Q: The target is a DUF5678 domain-containing protein from a candidate division TA06 bacterium, and the binder is a 121-residue nanobody. Residues are numbered straight along each chain, not by an antibody scheme.
Target sequence: MAKPTTTKIPGALLDELTAASIDDPKWLAENYSALVRRYPDQFVAVFNKKVVGSHRDISELMRLVDRRLPRVSKLVSTEYLTSKKATVIL
Starting nanobody, the first template: QVQLVESGGGLVQPGGSLRLSCAASGIDSIPLAMGWYRQAPGKQRELVARSFSNGRTKYADSVKGRFTISRDNDKSTVYLQMNSLKPEDTAVYYCNIEFLDIDIDEFLISWGQGTQVTVSS

Predicted starting complex, target first:
Amino acid sequence: MAKPTTTKIPGALLDELTAASIDDPKWLAENYSALVRRYPDQFVAVFNKKVVGSHRDISELMRLVDRRLPRVSKLVSTEYLTSKKATVIL
Amino acid sequence: QVQLVESGGGLVQPGGSLRLSCAASGIDSIPLAMGWYRQAPGKQRELVARSFSNGRTKYADSVKGRFTISRDNDKSTVYLQMNSLKPEDTAVYYCNIEFLDIDIDEFLISWGQGTQVTVSS
Repeated sequence: MAKPTTTKIPGALLDELTAASIDDPKWLAENYSALVRRYPDQFVAVFNKKVVGSHRDISELMRLVDRRLPRVSKLVSTEYLTSKKATVIL
Repeated sequence: QVQLVESGGGLVQPGGSLRLSCAASGIDSIPLAMGWYRQAPGKQRELVARSFSNGRTKYADSVKGRFTISRDNDKSTVYLQMNSLKPEDTAVYYCNIEFLDIDIDEFLISWGQGTQVTVSS
């Protein structure tokens, strides 16, 4: 029985990928404090309101994201998460 | 592995209402869209409604104004509220989820088993 099935869908989806990513910069800003606690002193890459990578070096982060998720790598939002911003609006 | 559990189908009189639910589990995935499709006997499966991750929705013309898709992102659950049901809405209703599996970098679609909706007087 394979009634629940999972299949590949090729190239579907620039409009859907764009829709998934368009609010990520706002989401990053709104969730900055929580993200700093999870990923202090490093860059994060976000797609569809999820962290898909982190690294202390932005160039290495983008290499990792591009290798792992090449079809969305141009759509990620990145931000540096500084622990010294504890006095920034909480 | 993503799994979909559908519920809420049944037998209802014309003009009645049903609410379908579909819960997705097994998520290490990035959901892009969730939706409802239906298939009547002897017909091809057709779109009923889709909900995209940014909250936009799309409906088949035949159900606009009568059906409403909604989702609970915290529970990875999509709903279909079906009002003013007609005999031509009789079908097996399937939910699906379109997602990116980041472990294998693949765009995938998973389907539920379907739930029967029968509208008959």
What does the site on the target look like, and what kind of evidence is this?

A: The site joins several segments of the target. One edge is the strand around Thr5, Thr6, Thr7 and Lys8. Beside it lie helix residues such as Leu14, Leu17, Thr18 and Ser21, then a strand with Phe47 and Lys50, and a loop running from Leu69 to Val72. Greasy side chains therefore sit among polar and positively charged ones. All structures here, and all gains, losses and ties, are computed estimates, not measurements, so whether any of these nanobodies really binds is unknown. The starting template has no reliably predicted placement on the target, so its contacts can't be read.

Q: Take the first mutant, Ala33→Tyr, in the binder's CDR1. What does it do?

A: Ala33 is a small side chain, and its surroundings in the complex are unresolved. The mutant scores below the template, which stays as it is. Tyr33 has no dependable placement either, so the contacts offer no explanation.

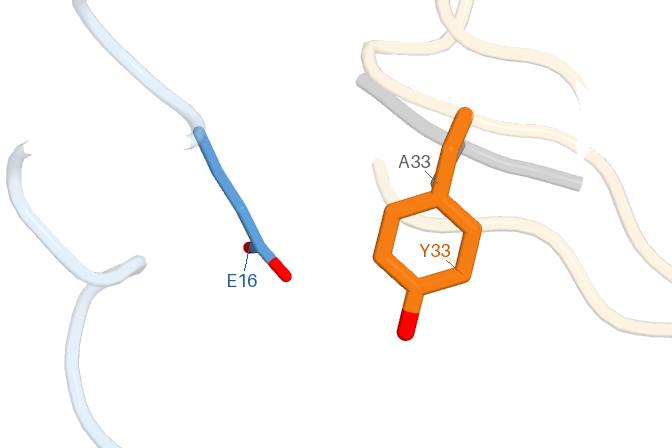
Close-up of the binder's Ala33→Tyr, old side chain gray and new one orange, with the target's Glu16 in blue. Each close-up shows one of several predicted models, with close polar atoms joined by dashes; some don't hold up in repeat predictions, and the text doesn't count them.

Q: What about Pro31→Leu + Phe52→Asp + Leu108→Glu, one substitution in each CDR?

A: The template gives no trustworthy contacts for Pro31, Phe52 or Leu108. The calculation disfavors the triple mutant, and the template is kept. Two of the three swaps replace a greasy side chain with an acidic one, which may suit a partly greasy site poorly, but the trial can't say which substitution does the harm.

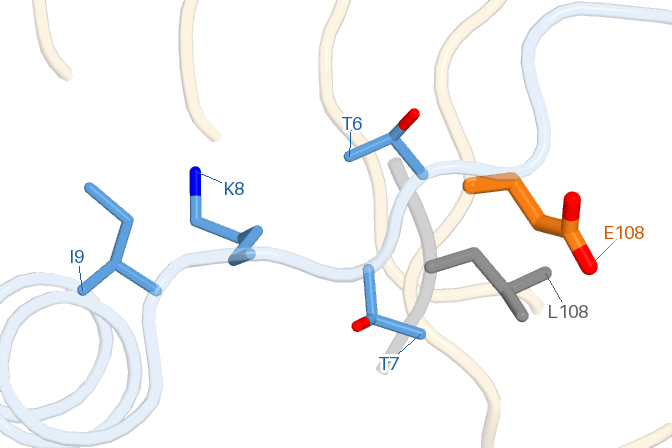
Close-up of the binder's Leu108→Glu, with the target's Thr6, Thr7, Lys8 and Ile9.

Q: In CDR3, Glu106→Asp shortens an acidic side chain. How does it fare?

A: What Glu106 touches is still unclear at this stage. The mutant comes out level with the template, so nothing changes hands. Asp106 keeps the negative charge, which may be why so little is altered, though its contacts are unresolved too.

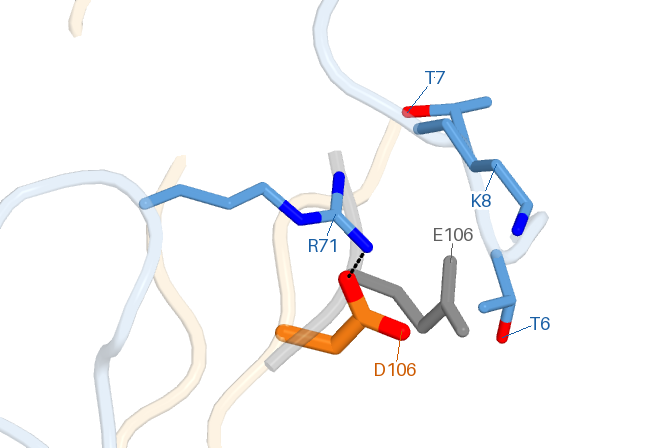
Close-up of the binder's Glu106→Asp, with the target's Thr6, Thr7, Lys8 and Arg71.

Q: And Ile109→Leu, near the end of CDR3?

A: Ile109 has no readable contacts in the template. Predicted affinity is essentially unchanged, and the template stays. In the mutant's model, Leu109 pairs backbone to backbone with the target's Thr7 and rests its side chain against Ile9. Leucine and isoleucine are equally greasy and alike in size, which fits a tie.

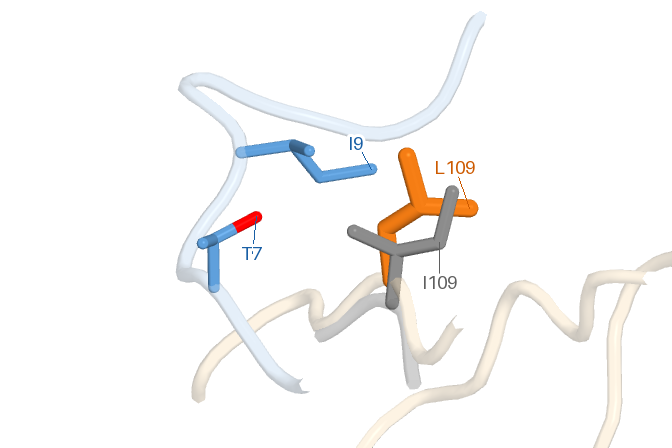
Close-up of the binder's Ile109→Leu, with the target's Thr7 and Ile9.

Q: Ser53→Met puts a long, greasy side chain into CDR2. What follows?

A: Ser53 is small and polar, with no settled partners yet. The substitution is expected to hurt, so serine remains. The model doesn't place Met53 with any confidence, and the cause stays open.

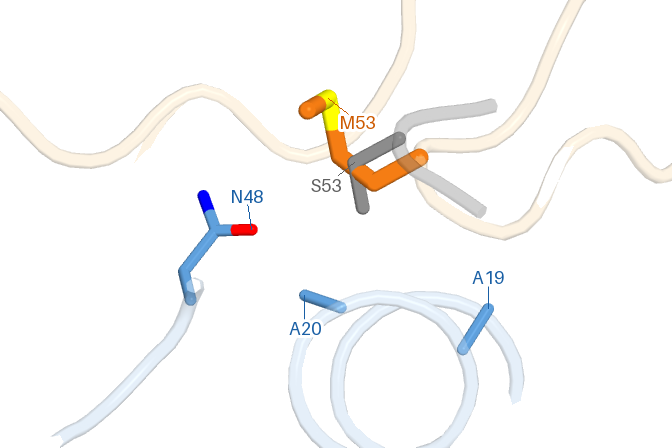
Close-up of the binder's Ser53→Met, with the target's Ala19, Ala20 and Asn48.

Q: Next come three CDR3 substitutions together, Glu98→Asn + Asp105→Ser + Leu108→Pro.

A: None of the three original residues has a resolved contact in the template. Together the changes score below it and are dropped. They remove two negative charges and one flexible greasy side chain, and with no reliable pose the loss can't be pinned on any of them.

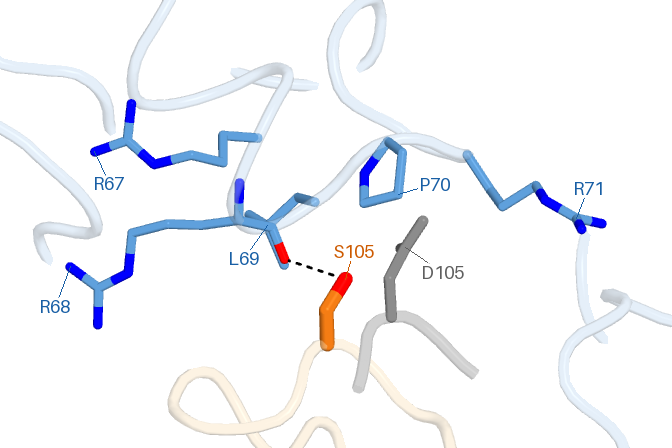
Close-up of the binder's Asp105→Ser, with the target's Arg67, Arg68, Leu69, Pro70 and Arg71.

Q: Back at position 53, what does Ser53→Lys do?

A: The starting point is the same serine, its contacts still undefined. Lysine is disfavored by the calculation, and the template holds. Lys53 gains no dependable contact that would account for the result.

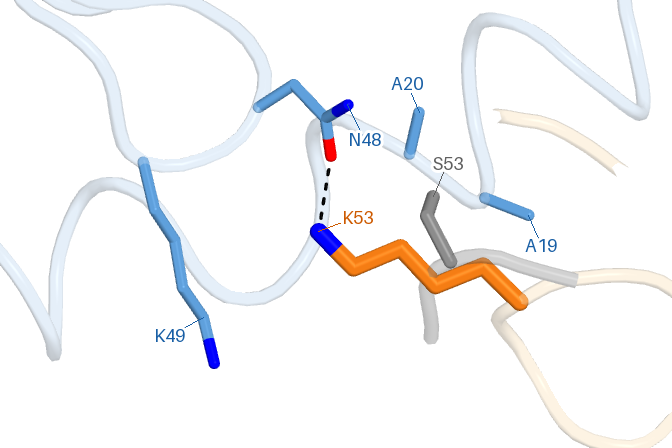
Close-up of the binder's Ser53→Lys, with the target's Ala19, Ala20, Asn48 and Lys49.

Q: Glu106→Ile swaps the acidic side chain for a greasy one. Does that matter?

A: Glu106 again starts without a readable partner. This mutant is predicted to destabilize the complex, and the template keeps its glutamate. Set beside the tie with aspartate, the result suggests that a negative charge is useful here, although Ile106 has no confident contacts to confirm it.

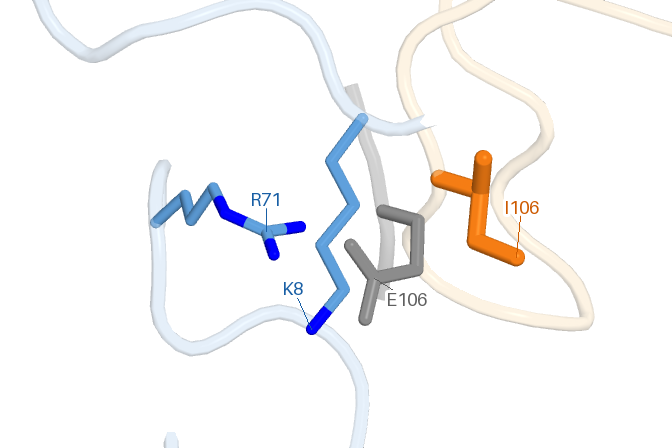
Close-up of the binder's Glu106→Ile, with the target's Lys8 and Arg71.

Q: A third substitution at position 53 is Ser53→Tyr. How does the aromatic ring do?

A: Ser53 is as before, its neighbors unresolved. Predicted affinity is lower with tyrosine, so serine stays. Methionine, lysine and tyrosine differ in chemistry but are all much larger than serine, so limited room is a plausible common cause.

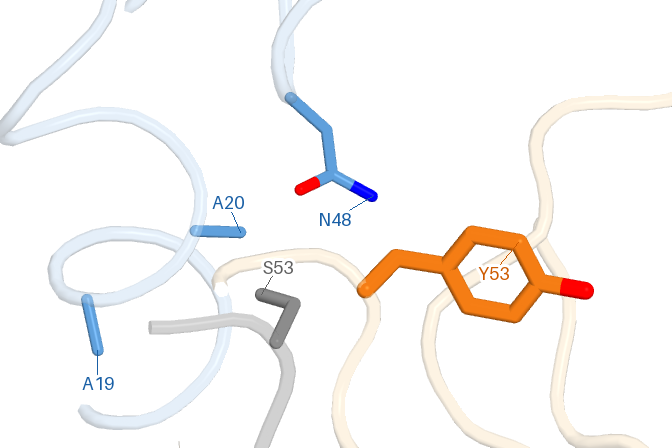
Close-up of the binder's Ser53→Tyr, with the target's Ala19, Ala20 and Asn48.

Q: Arg50→Tyr removes a positive charge at the start of CDR2. What is the verdict?

A: Nothing reliable is known about what Arg50 touches. The mutant scores below the template and isn't adopted. Tyr50 has no clear contacts either, so the reason remains unknown.

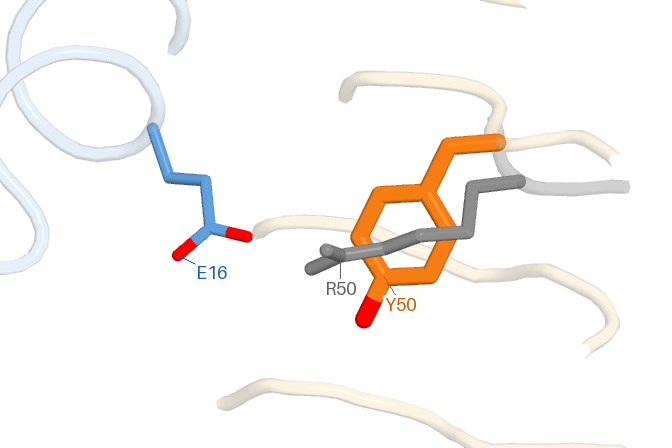
Close-up of the binder's Arg50→Tyr, with the target's Glu16.

Q: Then Phe52→Gly + Leu100→Lys + Ile102→Leu, one change in CDR2 and two in CDR3?

A: All three original residues are greasy, with contacts still undefined. The combination is expected to hurt, and the template is retained. Losing an aromatic ring and adding a charge could each contribute, but the trial doesn't separate them.

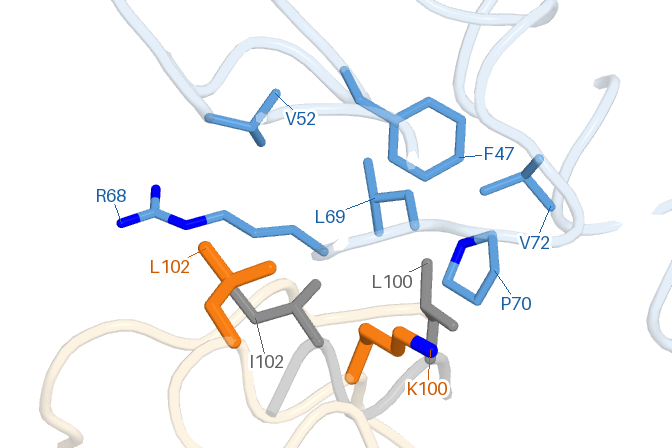
Close-up of the binder's Leu100→Lys and Ile102→Leu, with the target's Phe47, Val52, Arg68, Leu69, Pro70 and Val72.

Q: Leu100→Phe keeps position 100 greasy but makes it aromatic. What happens?

A: Leu100 has no readable contacts beforehand. The mutant scores far above the template and replaces it. Phe100 now lies against the target's Phe47, Leu69 and Val72. The likely reason is that a larger, aromatic side chain offers more greasy surface to these greasy neighbors.

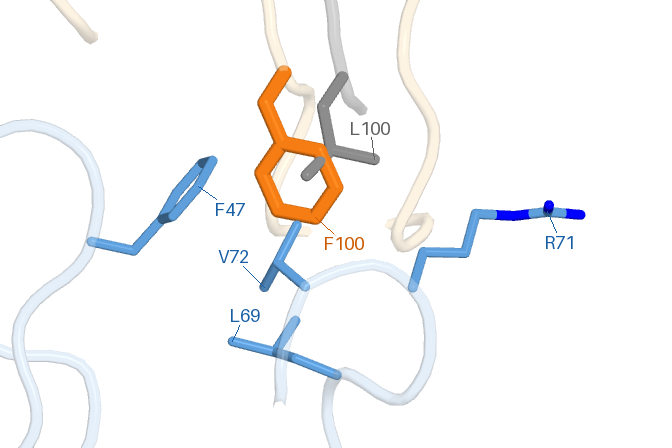
Close-up of the binder's Leu100→Phe, with the target's Phe47, Leu69, Arg71 and Val72.

Q: On this new template, what does Ile109→Thr do?

A: Ile109 pairs backbone to backbone with the target's Thr7 and touches Ile9. Threonine is favored by the calculation, and this mutant becomes the template. Thr109 keeps both contacts, so they don't explain the gain. Elsewhere, the binder's Leu32 reaches the target's Ile22, and Ser53 hydrogen-bonds to Asn48 through its side chain and to Lys49 through its backbone, while a backbone hydrogen bond from Asp105 to Arg71 disappears.

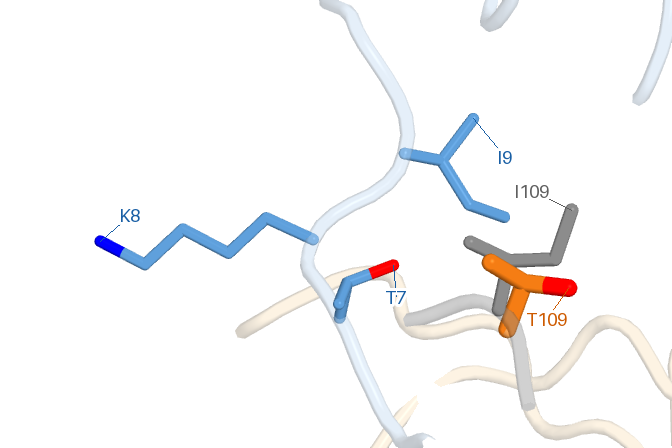
Close-up of the binder's Ile109→Thr, with the target's Thr7, Lys8 and Ile9.

Q: Leu108→Ala trims a CDR3 side chain. With what effect?

A: Leu108 lies against the target's Thr6 and Lys8. The mutant scores far below the template, which is kept, and the model no longer places Ala108 reliably. Alanine is much smaller, so lost contact surface is the likely cause.

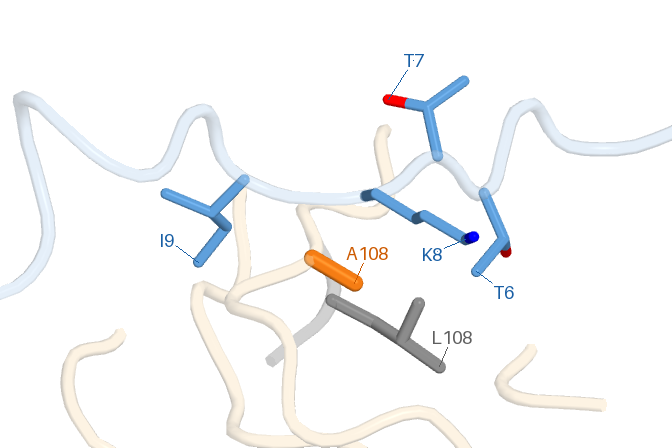
Close-up of the binder's Leu108→Ala, laid onto the earlier design's pose, with the target's Thr6, Thr7, Lys8 and Ile9.

Q: How about Asn54→Met in CDR2?

A: The side chain of Asn54 hydrogen-bonds to the backbone of the target's Ala20, and its backbone pairs with that of Ser21, which it also touches. Methionine is predicted to destabilize the complex severely, so asparagine stays. The whole pose shifts: Met54 lands on the target's Asp15, Glu16 and Ala19, with a backbone hydrogen bond to Glu16. The binder's Leu32 leaves Ser21 and Ile22 for Leu13, and Ile30 trades its backbone hydrogen bond to Asn48 for contacts with Phe47 and Asn48. Methionine's side chain can't replace asparagine's hydrogen bond, which probably contributes.

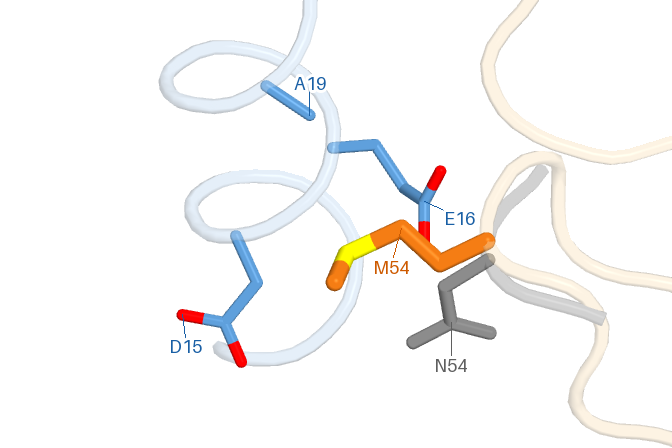
Close-up of the binder's Asn54→Met, the old binder laid onto the new pose, with the target's Asp15, Glu16 and Ala19.

Q: Consider Leu32→Val + Ser53→Lys + Leu108→Ile, spread over all three CDRs.

A: Leu32 touches the target's Leu17, Ser21, Ile22 and Asn48. The side chain of Ser53 hydrogen-bonds to Asn48 and to the backbone of Ser21, and its backbone bonds to Lys49. Leu108 covers Thr6 and Lys8. Predicted affinity is far lower for the triple mutant, the confident pose is lost, and the template stands. Lys53 also does poorly alone in the starting nanobody, but the shares of the other two can't be told apart.

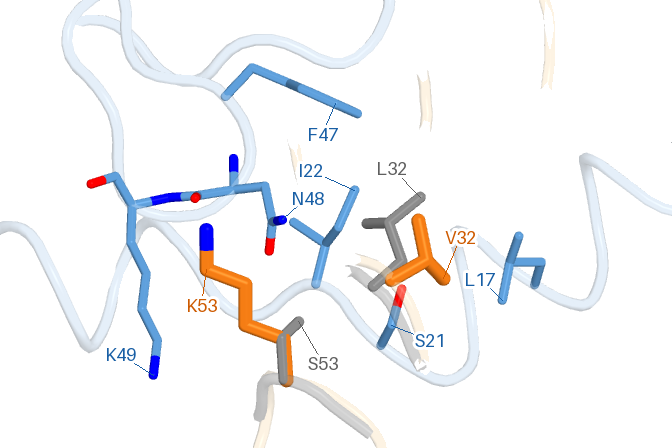
Close-up of the binder's Leu32→Val and Ser53→Lys, laid onto the earlier design's pose, with the target's Leu17, Ser21, Ile22, Phe47, Asn48 and Lys49.

Q: And Pro31→Ala + Lys58→Arg + Asp105→Asn?

A: Pro31 only grazes the target's Asn48, and Lys58 has a similarly faint contact with Glu16. Asp105 does more, touching Leu69, Pro70 and Arg71 and hydrogen-bonding through its side chain to Arg71's backbone. The triple mutant scores above the template and takes its place. Ala31 still grazes Asn48, Arg58 has no steady partner, and Asn105 keeps every contact of the aspartate. Nearby, the binder's Phe100 and Phe107 both gain contact with Arg71, while Ile102 moves from Val52 to Lys50. The contacts don't show which substitution helps.

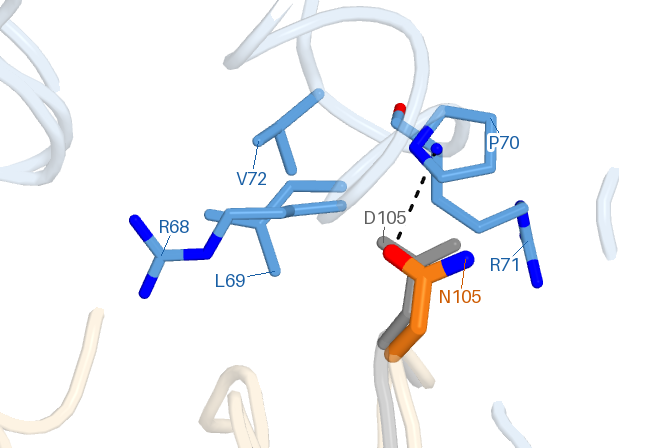
Close-up of the binder's Asp105→Asn, with the target's Arg68, Leu69, Pro70, Arg71 and Val72.

Q: What does Phe52→Tyr + Phe100→Trp + Asn105→Tyr do to that template?

A: Phe52 touches the target's Ala20 and Ser21. Phe100 covers Phe47, Leu69, Arg71 and Val72, and Asn105 has the loop contacts just described. The calculation strongly disfavors this mutant, so the template remains. Tyr52 keeps its neighbors and adds Leu17, but Trp100 is left with only Leu69 and a new contact, Val52. Tyr105 touches Arg68 instead of its former partners, and the binder's Phe107 loses Thr18 and Arg71. The weakened hold on the 69–72 loop probably matters, though the blame can't be divided among the three.

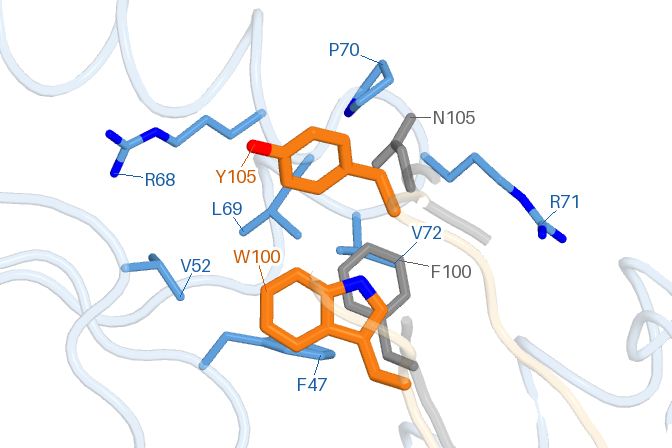
Close-up of the binder's Phe100→Trp and Asn105→Tyr, with the target's Phe47, Val52, Arg68, Leu69, Pro70, Arg71 and Val72.

Q: Which nanobody is the overall best, then?

A: It is the template carrying Leu100→Phe, Ile109→Thr, Pro31→Ala, Lys58→Arg and Asp105→Asn. It scores far above the starting nanobody, and its interface is predicted with confidence.
Final nanobody: QVQLVESGGGLVQPGGSLRLSCAASGIDSIALAMGWYRQAPGKQRELVARSFSNGRTRYADSVKGRFTISRDNDKSTVYLQMNSLKPEDTAVYYCNIEFFDIDINEFLTSWGQGTQVTVSS

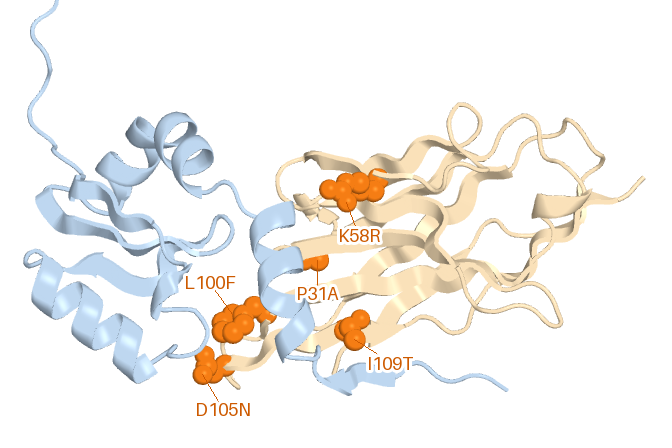
The whole final complex, target pale blue and binder pale orange, with the side chains that differ from the start as orange spheres.

Q: What does this target want from a binder?

A: The predictions favor a CDR3 that supplies most of the grip. Position 100 wants a greasy aromatic: phenylalanine brings the largest single gain, and tryptophan appears only in a losing combination. Position 108 favors leucine. Alanine alone is costly there, while glutamate, proline and isoleucine fail only in company. Position 106 seems to want an acid, since aspartate ties and isoleucine loses, and in the final model Glu106 forms a salt bridge with the target's Arg71. At 109, threonine is preferred to isoleucine, for reasons the contacts don't reveal. At 105, a compact side chain that hydrogen-bonds to the Arg71 backbone looks suitable, though asparagine's own benefit is untested. Phe107, never varied, sits among Ile9, Leu14, Thr18, Phe47, Arg71 and Val72 of the target, so it looks worth keeping.

CDR2 calls for restraint. Position 53 favors small, polar serine over three bulkier residues, and position 54 favors asparagine, which hydrogen-bonds to the target's Ala20 backbone. Phe52 and CDR1's Leu32 make greasy contacts, but their replacements are tested only in combinations. Overall, the predictions advise against bulk at 53, a shortened side chain at 108, loss of the charge at 106 and loss of asparagine at 54.